# Designing a minibinder against a Bacteroidota alpha-1,2-mannosidase

The target, an alpha-1,2-mannosidase from Bacteroidota: MDNRGAIYGYTMVYRETKDPKYLDFAQKVTQVYLDRLPEDLIPYWDFDAPDIPNTTRDASAAAVVASALLELSTLTKDENLAKEYRNKGEGMLVELSKNYQSKDVNTACLLHSTGHAPAGSEIDYSIVYADYYYVEALLRLKKLNEGIPVLAALHKI

The starting binder: GYELNVELYSNGNANVIARRLGTGYPPIVFHLNKNGELYIVRPQDILDESKYRPFKPEDLRERNISPKDFERIYKTIKESAEELRQ

Structure prediction before any mutation:
């Protein structure tokens, strides 16, 4: 499981099982990921890409991780980690909203790697997948900022 | 079909992430206030309620949602929010 999706996955499994080993895994994987982020919090497609800083960013990973961290911030038992996860998750969303969001698109939320990919890159970012997690993260941040308890229901129709 | 995740806030308002299942289309965000008024929310506006826009019929056409499907969606959102309030 790659590091970027593992944060979300372990957080979700911990939420569902309450097994503390998954909280531990989520926290450890998170630290590895955060230690490798560039200053603006949006990862390069490969942290070890030889052409950094002139290479593709992974806005999808940032959206997924932001959503995961906003949830993990409510689950972790360590107050300092909770603050860090919320701050980093919010920071990722600020950067995505400022530099990666399409203002005129009713059917897509995030731009593909605009302004951050080398000309002629064959790396294909599917912003459709990122759009869900970006929206989810924004709603999670809204809930945290407002301090309002939330009840939820899922329907298929 | 559609998948609707309805989240009720303590102030009586609800936000909804609506997905068209089996498509590549991005989610649609609705906001239902406590008075039953429906808004459509662009993702860039989620954190700024002053920018929420009252829902209009052209929102359906832009998203290829039939009036019949919307009727089902709206009914489900309203009933879900009411059930959660109880």
């Amino acid at each position: 499981m790659d590091n970027r999706g593992a944060i979300y996955g372990y957080t979700m499994v911990y939420r569902e099982t309450k097994d503390p080993k998954y909280l531990d895994f989520a926290q450890k994987v998170t630290q590895v990921y955060l230690d490798r982020l560039p200053e603006d919090l949006i990862p390069y497609w490969d942290f070890d890409a030889p052409d950094i800083p002139n290479t593709t960013r992974d806005a999808s990973a940032a959206a997924v991780v932001a959503s995961a961290l906003l949830e993990l911030s409510t689950l972790t038992k360590d107050e300092n980690l909770a603050k860090e996860y919320r701050n980093k998750g919010e920071g990722m969303l600020v950067e995505l909203s400022k530099n990666y969001q399409s203002k005129d698109v009713n059917t897509a939320c995030l731009l593909h790697s605009t302004g951050h990919a080398p000309a002629g890159s064959e790396i294909d970012y599917s912003i459709v997948y990122a759009d869900y997690y970006y929206v989810e993260a924004l709603l999670r941040l809204k809930k945290l900022n407002e301090g309002i308890p939330v009840l939820a229901a899922l329907h298929k129709i | 079909g559609y998948e609707l995740n309805v989240e009720l806030y303590s102030n009586g308002n609800a936000n909804v992430i609506a997905r068209r299942l089996g498509t590549g289309y991005p989610p649609i965000v609705f906001h239902l206030n406590k008075n039953g008024e429906l808004y459509i929310v662009r993702p860039q506006d989620i954190l700024d309620e002053s920018k929420y826009r009252p829902f209009k019929p052209e929102d359906l056409r832009e998203r290829n949602i039939s009036p019949k499907d919307f009727e089902r969606i709206y009914k489900t959102i309203k009933e879900s929010a009411e059930e959660l309030r109880q």

All structures and effects on binding described here are computed predictions, not measurements.

## 1. E to S at position 62

Carrying E to S at position 62, the binder is predicted to bind about as well as the baseline, meaning the best design so far, here the starting one. This residue in the binder's first helix only grazes target N106, whether it is glutamate or serine, so its charge and length seem to matter little. The baseline stays.

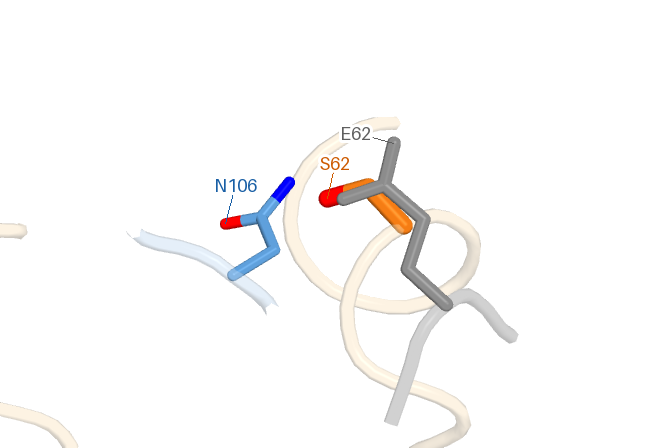
E to S at position 62 near target N106, with the old side chain in gray, the new one in orange and the target in blue. In every panel, a dashed line is a polar contact in that particular model; the discussion ignores those that don't recur across predictions.

## 2. E to R at position 7

Introducing E to R at position 7 is expected to lower binding. E7, on the binder's first strand, forms a salt bridge with target K143 and rests against V150. Arginine pairs with target E136 instead, but also comes close to the positive R140. A new salt bridge need not be a gain when an old one is lost and a like charge sits nearby. The substitution is dropped.

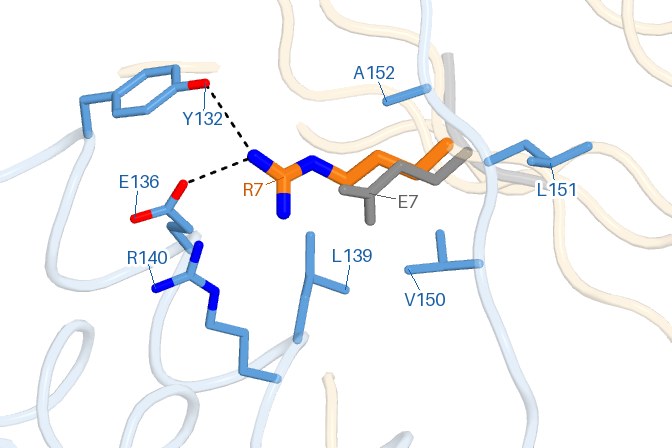
E to R at position 7, with target residues including E136, R140 and V150.

## 3. V to P at position 6

Versus the baseline, the mutant with V to P at position 6 is predicted to be a far weaker binder. V6 makes a backbone hydrogen bond with target A153, part of the pairing between the binder's first strand and the target's terminal strand. Proline bonds to target L154 instead, and the backbone bonds from binder Y2 and L4 to target I157 and H155 disappear. Proline lacks an amide hydrogen and restricts the backbone, which probably explains why the disruption spreads along the strand. V6 stays.

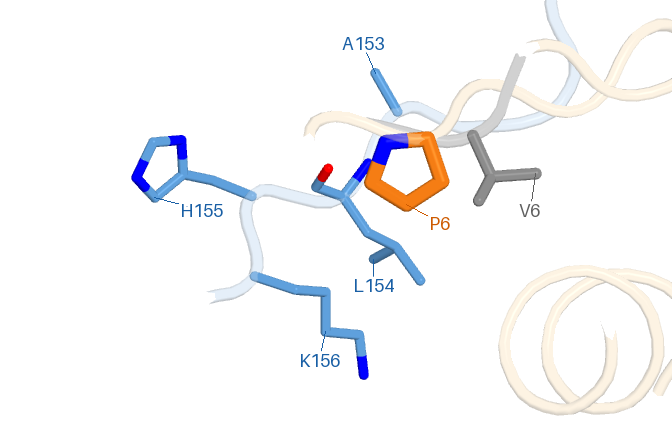
V to P at position 6, beside target A153, L154, H155 and K156.

## 4. R to K at position 72

With R to K at position 72, the computed affinity stays about level with the baseline. R72, in the binder's second helix, leans on target I157, whereas lysine hardly reaches it. The substitution preserves the positive charge, and the loosened contact appears to be a minor one. The baseline keeps arginine.

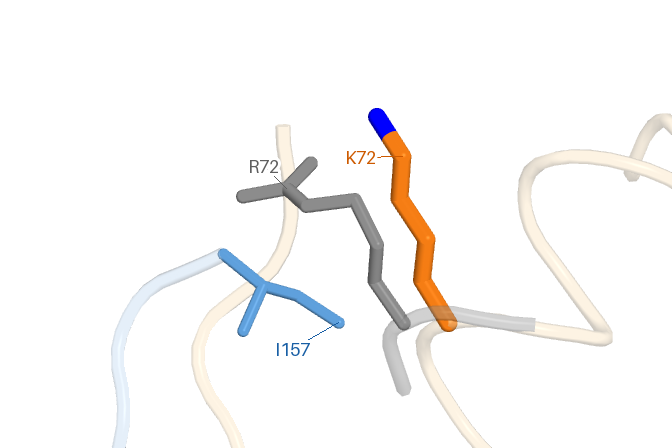
R to K at position 72, near target I157.

## 5. N to V at position 5

Carrying N to V at position 5, the binder is essentially unchanged in predicted binding. N5 lies on the first strand and only skims target A152, A153 and L154. Valine generally suits strands, but its contacts with target Y132, A153 and L154 are just as faint, so it probably buries little extra surface. It is not carried forward.

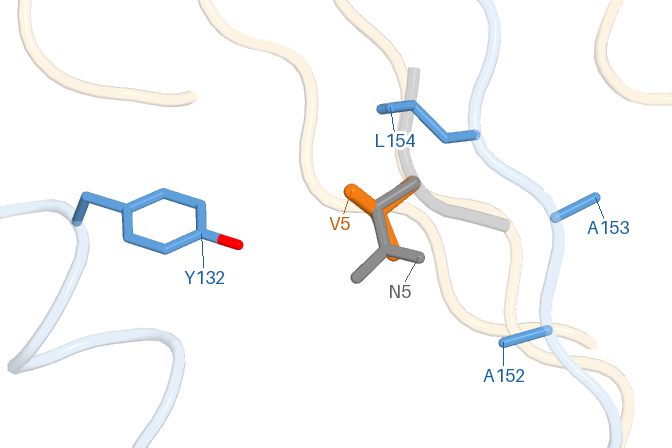
N to V at position 5, with target Y132, A152, A153 and L154.

## 6. G to F at position 1

Introducing G to F at position 1 is expected to leave binding intact. At the binder's N terminus, glycine and phenylalanine alike just brush target I157, while binder I73 loses its contact with that residue in the mutant. A large hydrophobic ring presumably adds little without a surface to settle against. G1 remains.

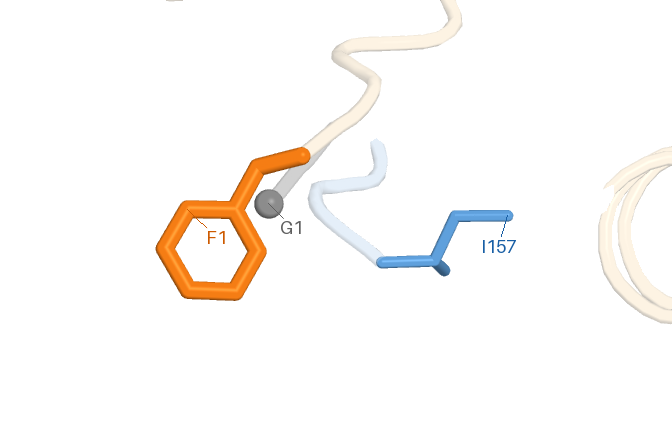
G to F at position 1, near target I157.

## 7. E to K at position 7

Versus the baseline, the mutant with E to K at position 7 is modelled as the weaker binder. Lysine lies against target V150 and A152, but the salt bridge to K143 is gone, and a new hydrogen bond from binder N5 to target Y132 does not make up the difference. Together with arginine, this suggests that a positive side chain is poorly suited to the neighbourhood of target K143 and R140. Lysine is set aside.

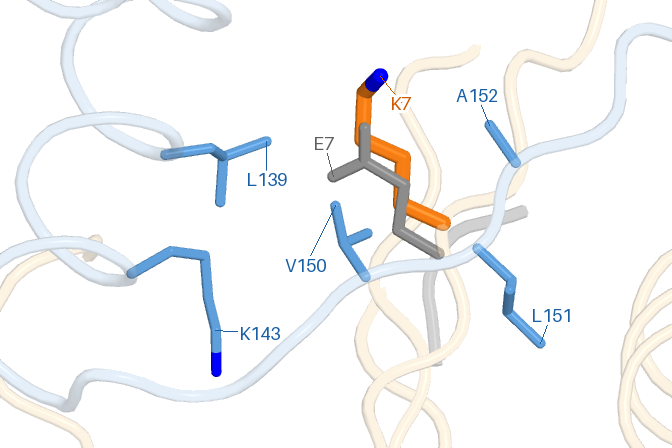
E to K at position 7, with target residues including K143, V150 and A152.

## 8. V to I at position 29

With V to I at position 29, predicted affinity remains close to the baseline. V29, on the binder's third strand, sits against V135 in a target helix. Isoleucine, although larger, touches it more lightly. Elsewhere, binder L8 gains a contact with target V150 and binder N15 loses one with target L139, among other shifts that may roughly cancel. Valine is retained.

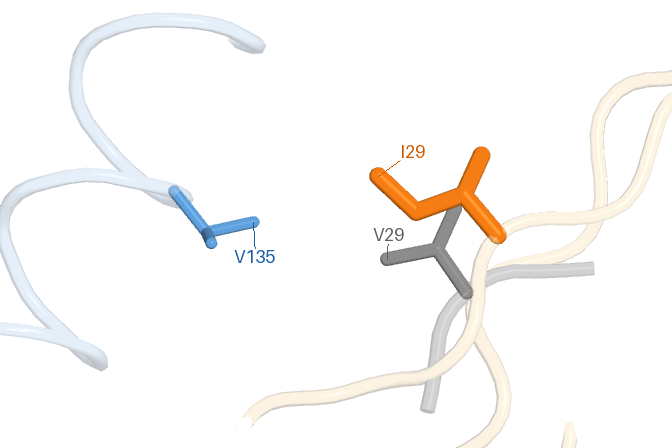
V to I at position 29, near target V135.

## 9. E to N at position 62

Carrying E to N at position 62, the binder shows no clear change in modelled binding. Asparagine, like glutamate and serine, makes only glancing contact with target N106. This position seems to lie at the rim of the interface, where different polar side chains serve equally well. The baseline is unchanged.

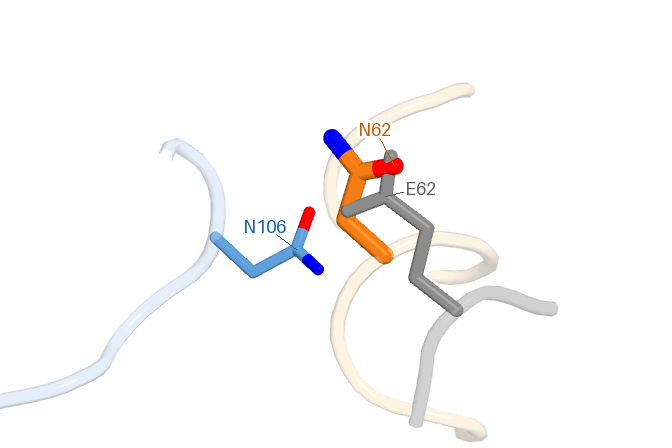
E to N at position 62, near target N106.

## 10. P to E at position 26

Introducing P to E at position 26 is predicted to reduce binding. P26, in a binder loop, nestles against target T107, A108 and D131. Glutamate makes a hydrogen bond to T107 but gives up that packing and brings its negative charge close to D131. Repulsion between the carboxylates and the poorer fit are both plausible causes. P26 stays.

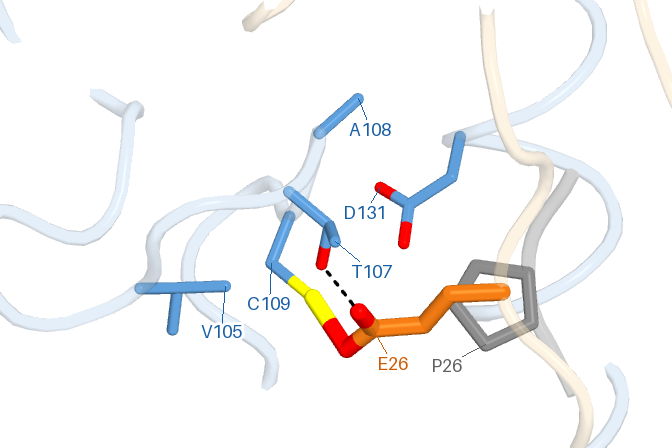
P to E at position 26, with target residues including T107, A108 and D131.

## 11. P to T at position 26

Versus the baseline, the mutant with P to T at position 26 is expected to be an equally good binder. Threonine replaces proline's contacts with packing against target N106, C109 and D131, a backbone hydrogen bond with N106 and a hydrogen bond to D131. The proline ring thus appears dispensable, which suggests that glutamate's trouble lies in its own side chain. The added hydrogen bonds bring no clear advantage, so the baseline keeps proline.

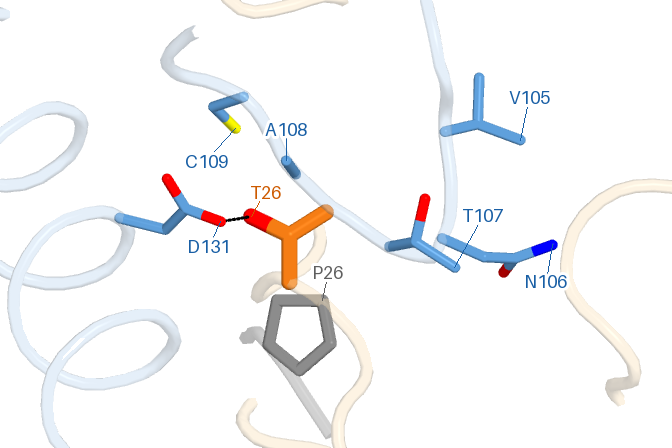
P to T at position 26, with target residues including N106, C109 and D131.

## 12. N to K at position 5

With N to K at position 5, the modelled affinity holds level with the baseline. The longer lysine lies against target L154, which asparagine only skims, while binder V29 loses its contact with target V135. Positive charge appears to be tolerated here, unlike at position 7 on the same strand. N5 remains.

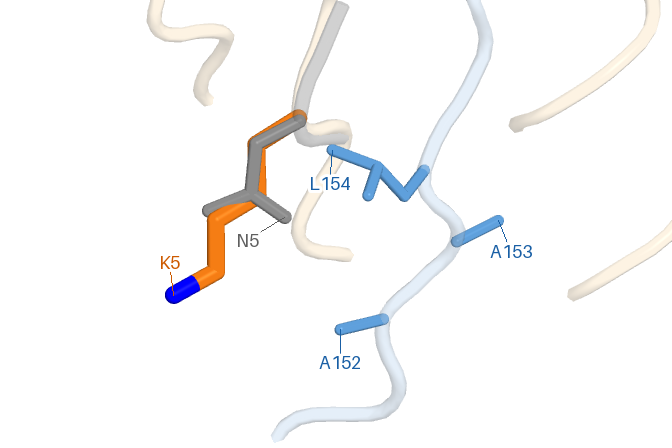
N to K at position 5, beside target A152, A153 and L154.

## 13. Y to M at position 9

Carrying Y to M at position 9, the binder improves on the baseline in predicted binding. Y9, at the end of the first strand, contacts target K142, K143, I148 and V150. Methionine keeps only the hydrophobic partners, I148 and V150. Meanwhile binder E49, R63 and T76 gain packing against target K142, V105 and I157, respectively.

A flexible, nonpolar chain may fit this spot more easily than a bulky ring, although the contacts alone do not establish the cause. This mutant becomes the baseline.

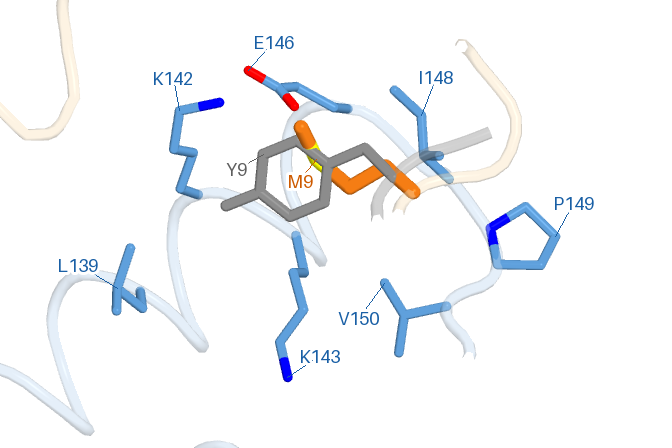
Y to M at position 9, with target residues including K142, K143, I148 and V150.

## 14. N to I at position 11

Introducing N to I at position 11 is expected to weaken binding relative to the new baseline. N11, in the loop after the first strand, scarcely meets target I148, and isoleucine finds no lasting partner. Nearby, binder S10 loses its backbone hydrogen bond with target P149, and binder M9 loses contact with target V150. The effect may be indirect: asparagine readily adopts turn conformations that are awkward for the branched isoleucine. N11 is kept.

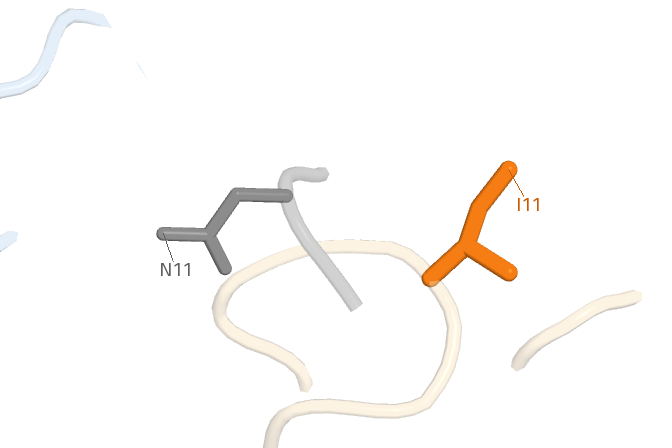
N to I at position 11, with the old binder laid onto the new pose and no target residue near enough to draw.

## 15. E to N at position 7

Versus the baseline, the mutant with E to N at position 7 is predicted to be the stronger binder. Asparagine exchanges the salt bridge with target K143 for a hydrogen bond and close packing with the same lysine. Along the strand, binder N5 gains a hydrogen bond to target Y132 and contact with L154, and binder L4 reaches target I157. Some contacts are lost, including the backbone bond from binder L8 to target L151.

A negative charge is evidently not required here, and a neutral side chain may let the strand settle more favorably. N7 joins M9 in the baseline.

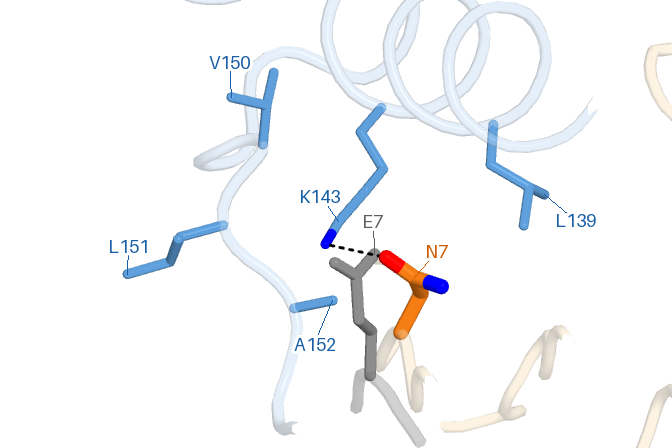
E to N at position 7, with target residues including L139, K143 and L151.

## 16. N to F at position 7

With N to F at position 7, the computed affinity is on a par with the baseline. Phenylalanine cannot make asparagine's hydrogen bond to target K143, but it spreads over L139, K143 and A152, and the backbone of binder L8 now bonds to that lysine. Nonpolar contact and this replacement bond plausibly compensate. Very different neutral residues therefore fit here, suggesting that charge matters more than size. N7 stays.

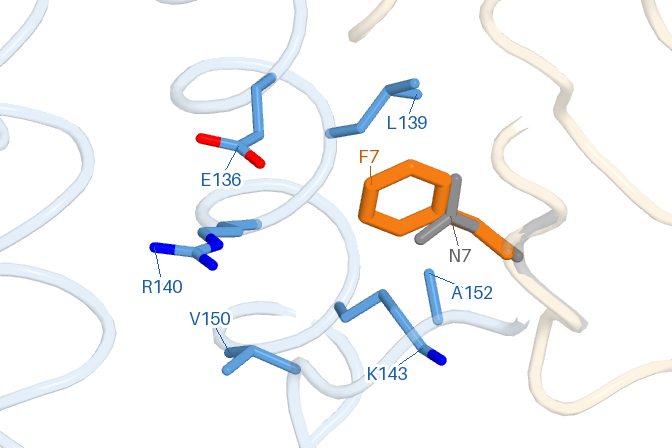
N to F at position 7, with target residues including L139, K143 and A152.

## The best design and what the target favors

The best design combines Y to M at position 9 with E to N at position 7. It is predicted to bind far better than the starting binder, and its interface is modelled with confidence.

Its sequence: GYELNVNLMSNGNANVIARRLGTGYPPIVFHLNKNGELYIVRPQDILDESKYRPFKPEDLRERNISPKDFERIYKTIKESAEELRQ

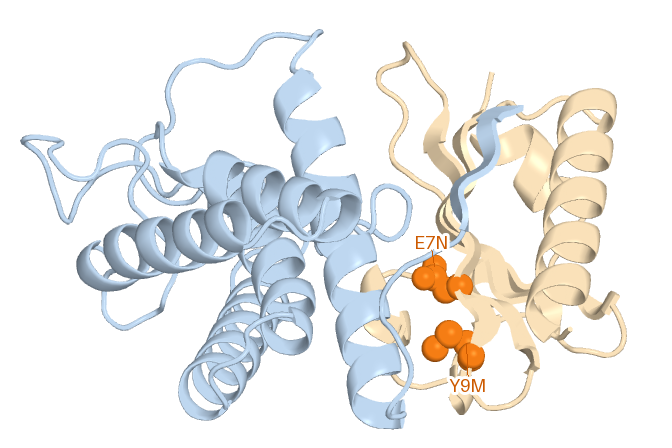
The whole final complex, with the target in pale blue, the binder in pale orange and the side chains that differ from the start as orange spheres.

The predictions favor a binder whose first strand pairs with the target's terminal strand, through backbone hydrogen bonds from binder Y2, L4 and V6 to target I157, H155 and A153. Further along, they favor a neutral residue at position 7 that engages target K143, either asparagine or phenylalanine, and methionine over tyrosine at position 9. In the final model that methionine lies against target K142 and K143, so its exact partners vary.

Hydrophobic binder residues I17, V29, P43 and I46 cover the target's helical surface around V135 and L139, and binder E49 forms a salt bridge with target K142. The binder's second helix meets target H155 and I157, with I73 and T76 providing packing and S80 a hydrogen bond. Most of these positions are untested by substitution, so their roles rest on the modelled structure.

The predictions disfavor proline at position 6 in the paired strand, a positive charge at position 7, glutamate at position 26 beside target D131, and isoleucine in the loop at position 11. Binder positions 1, 5, 29, 62 and 72 tolerate the substitutions tried, as does position 26 with threonine, but with no predicted gain.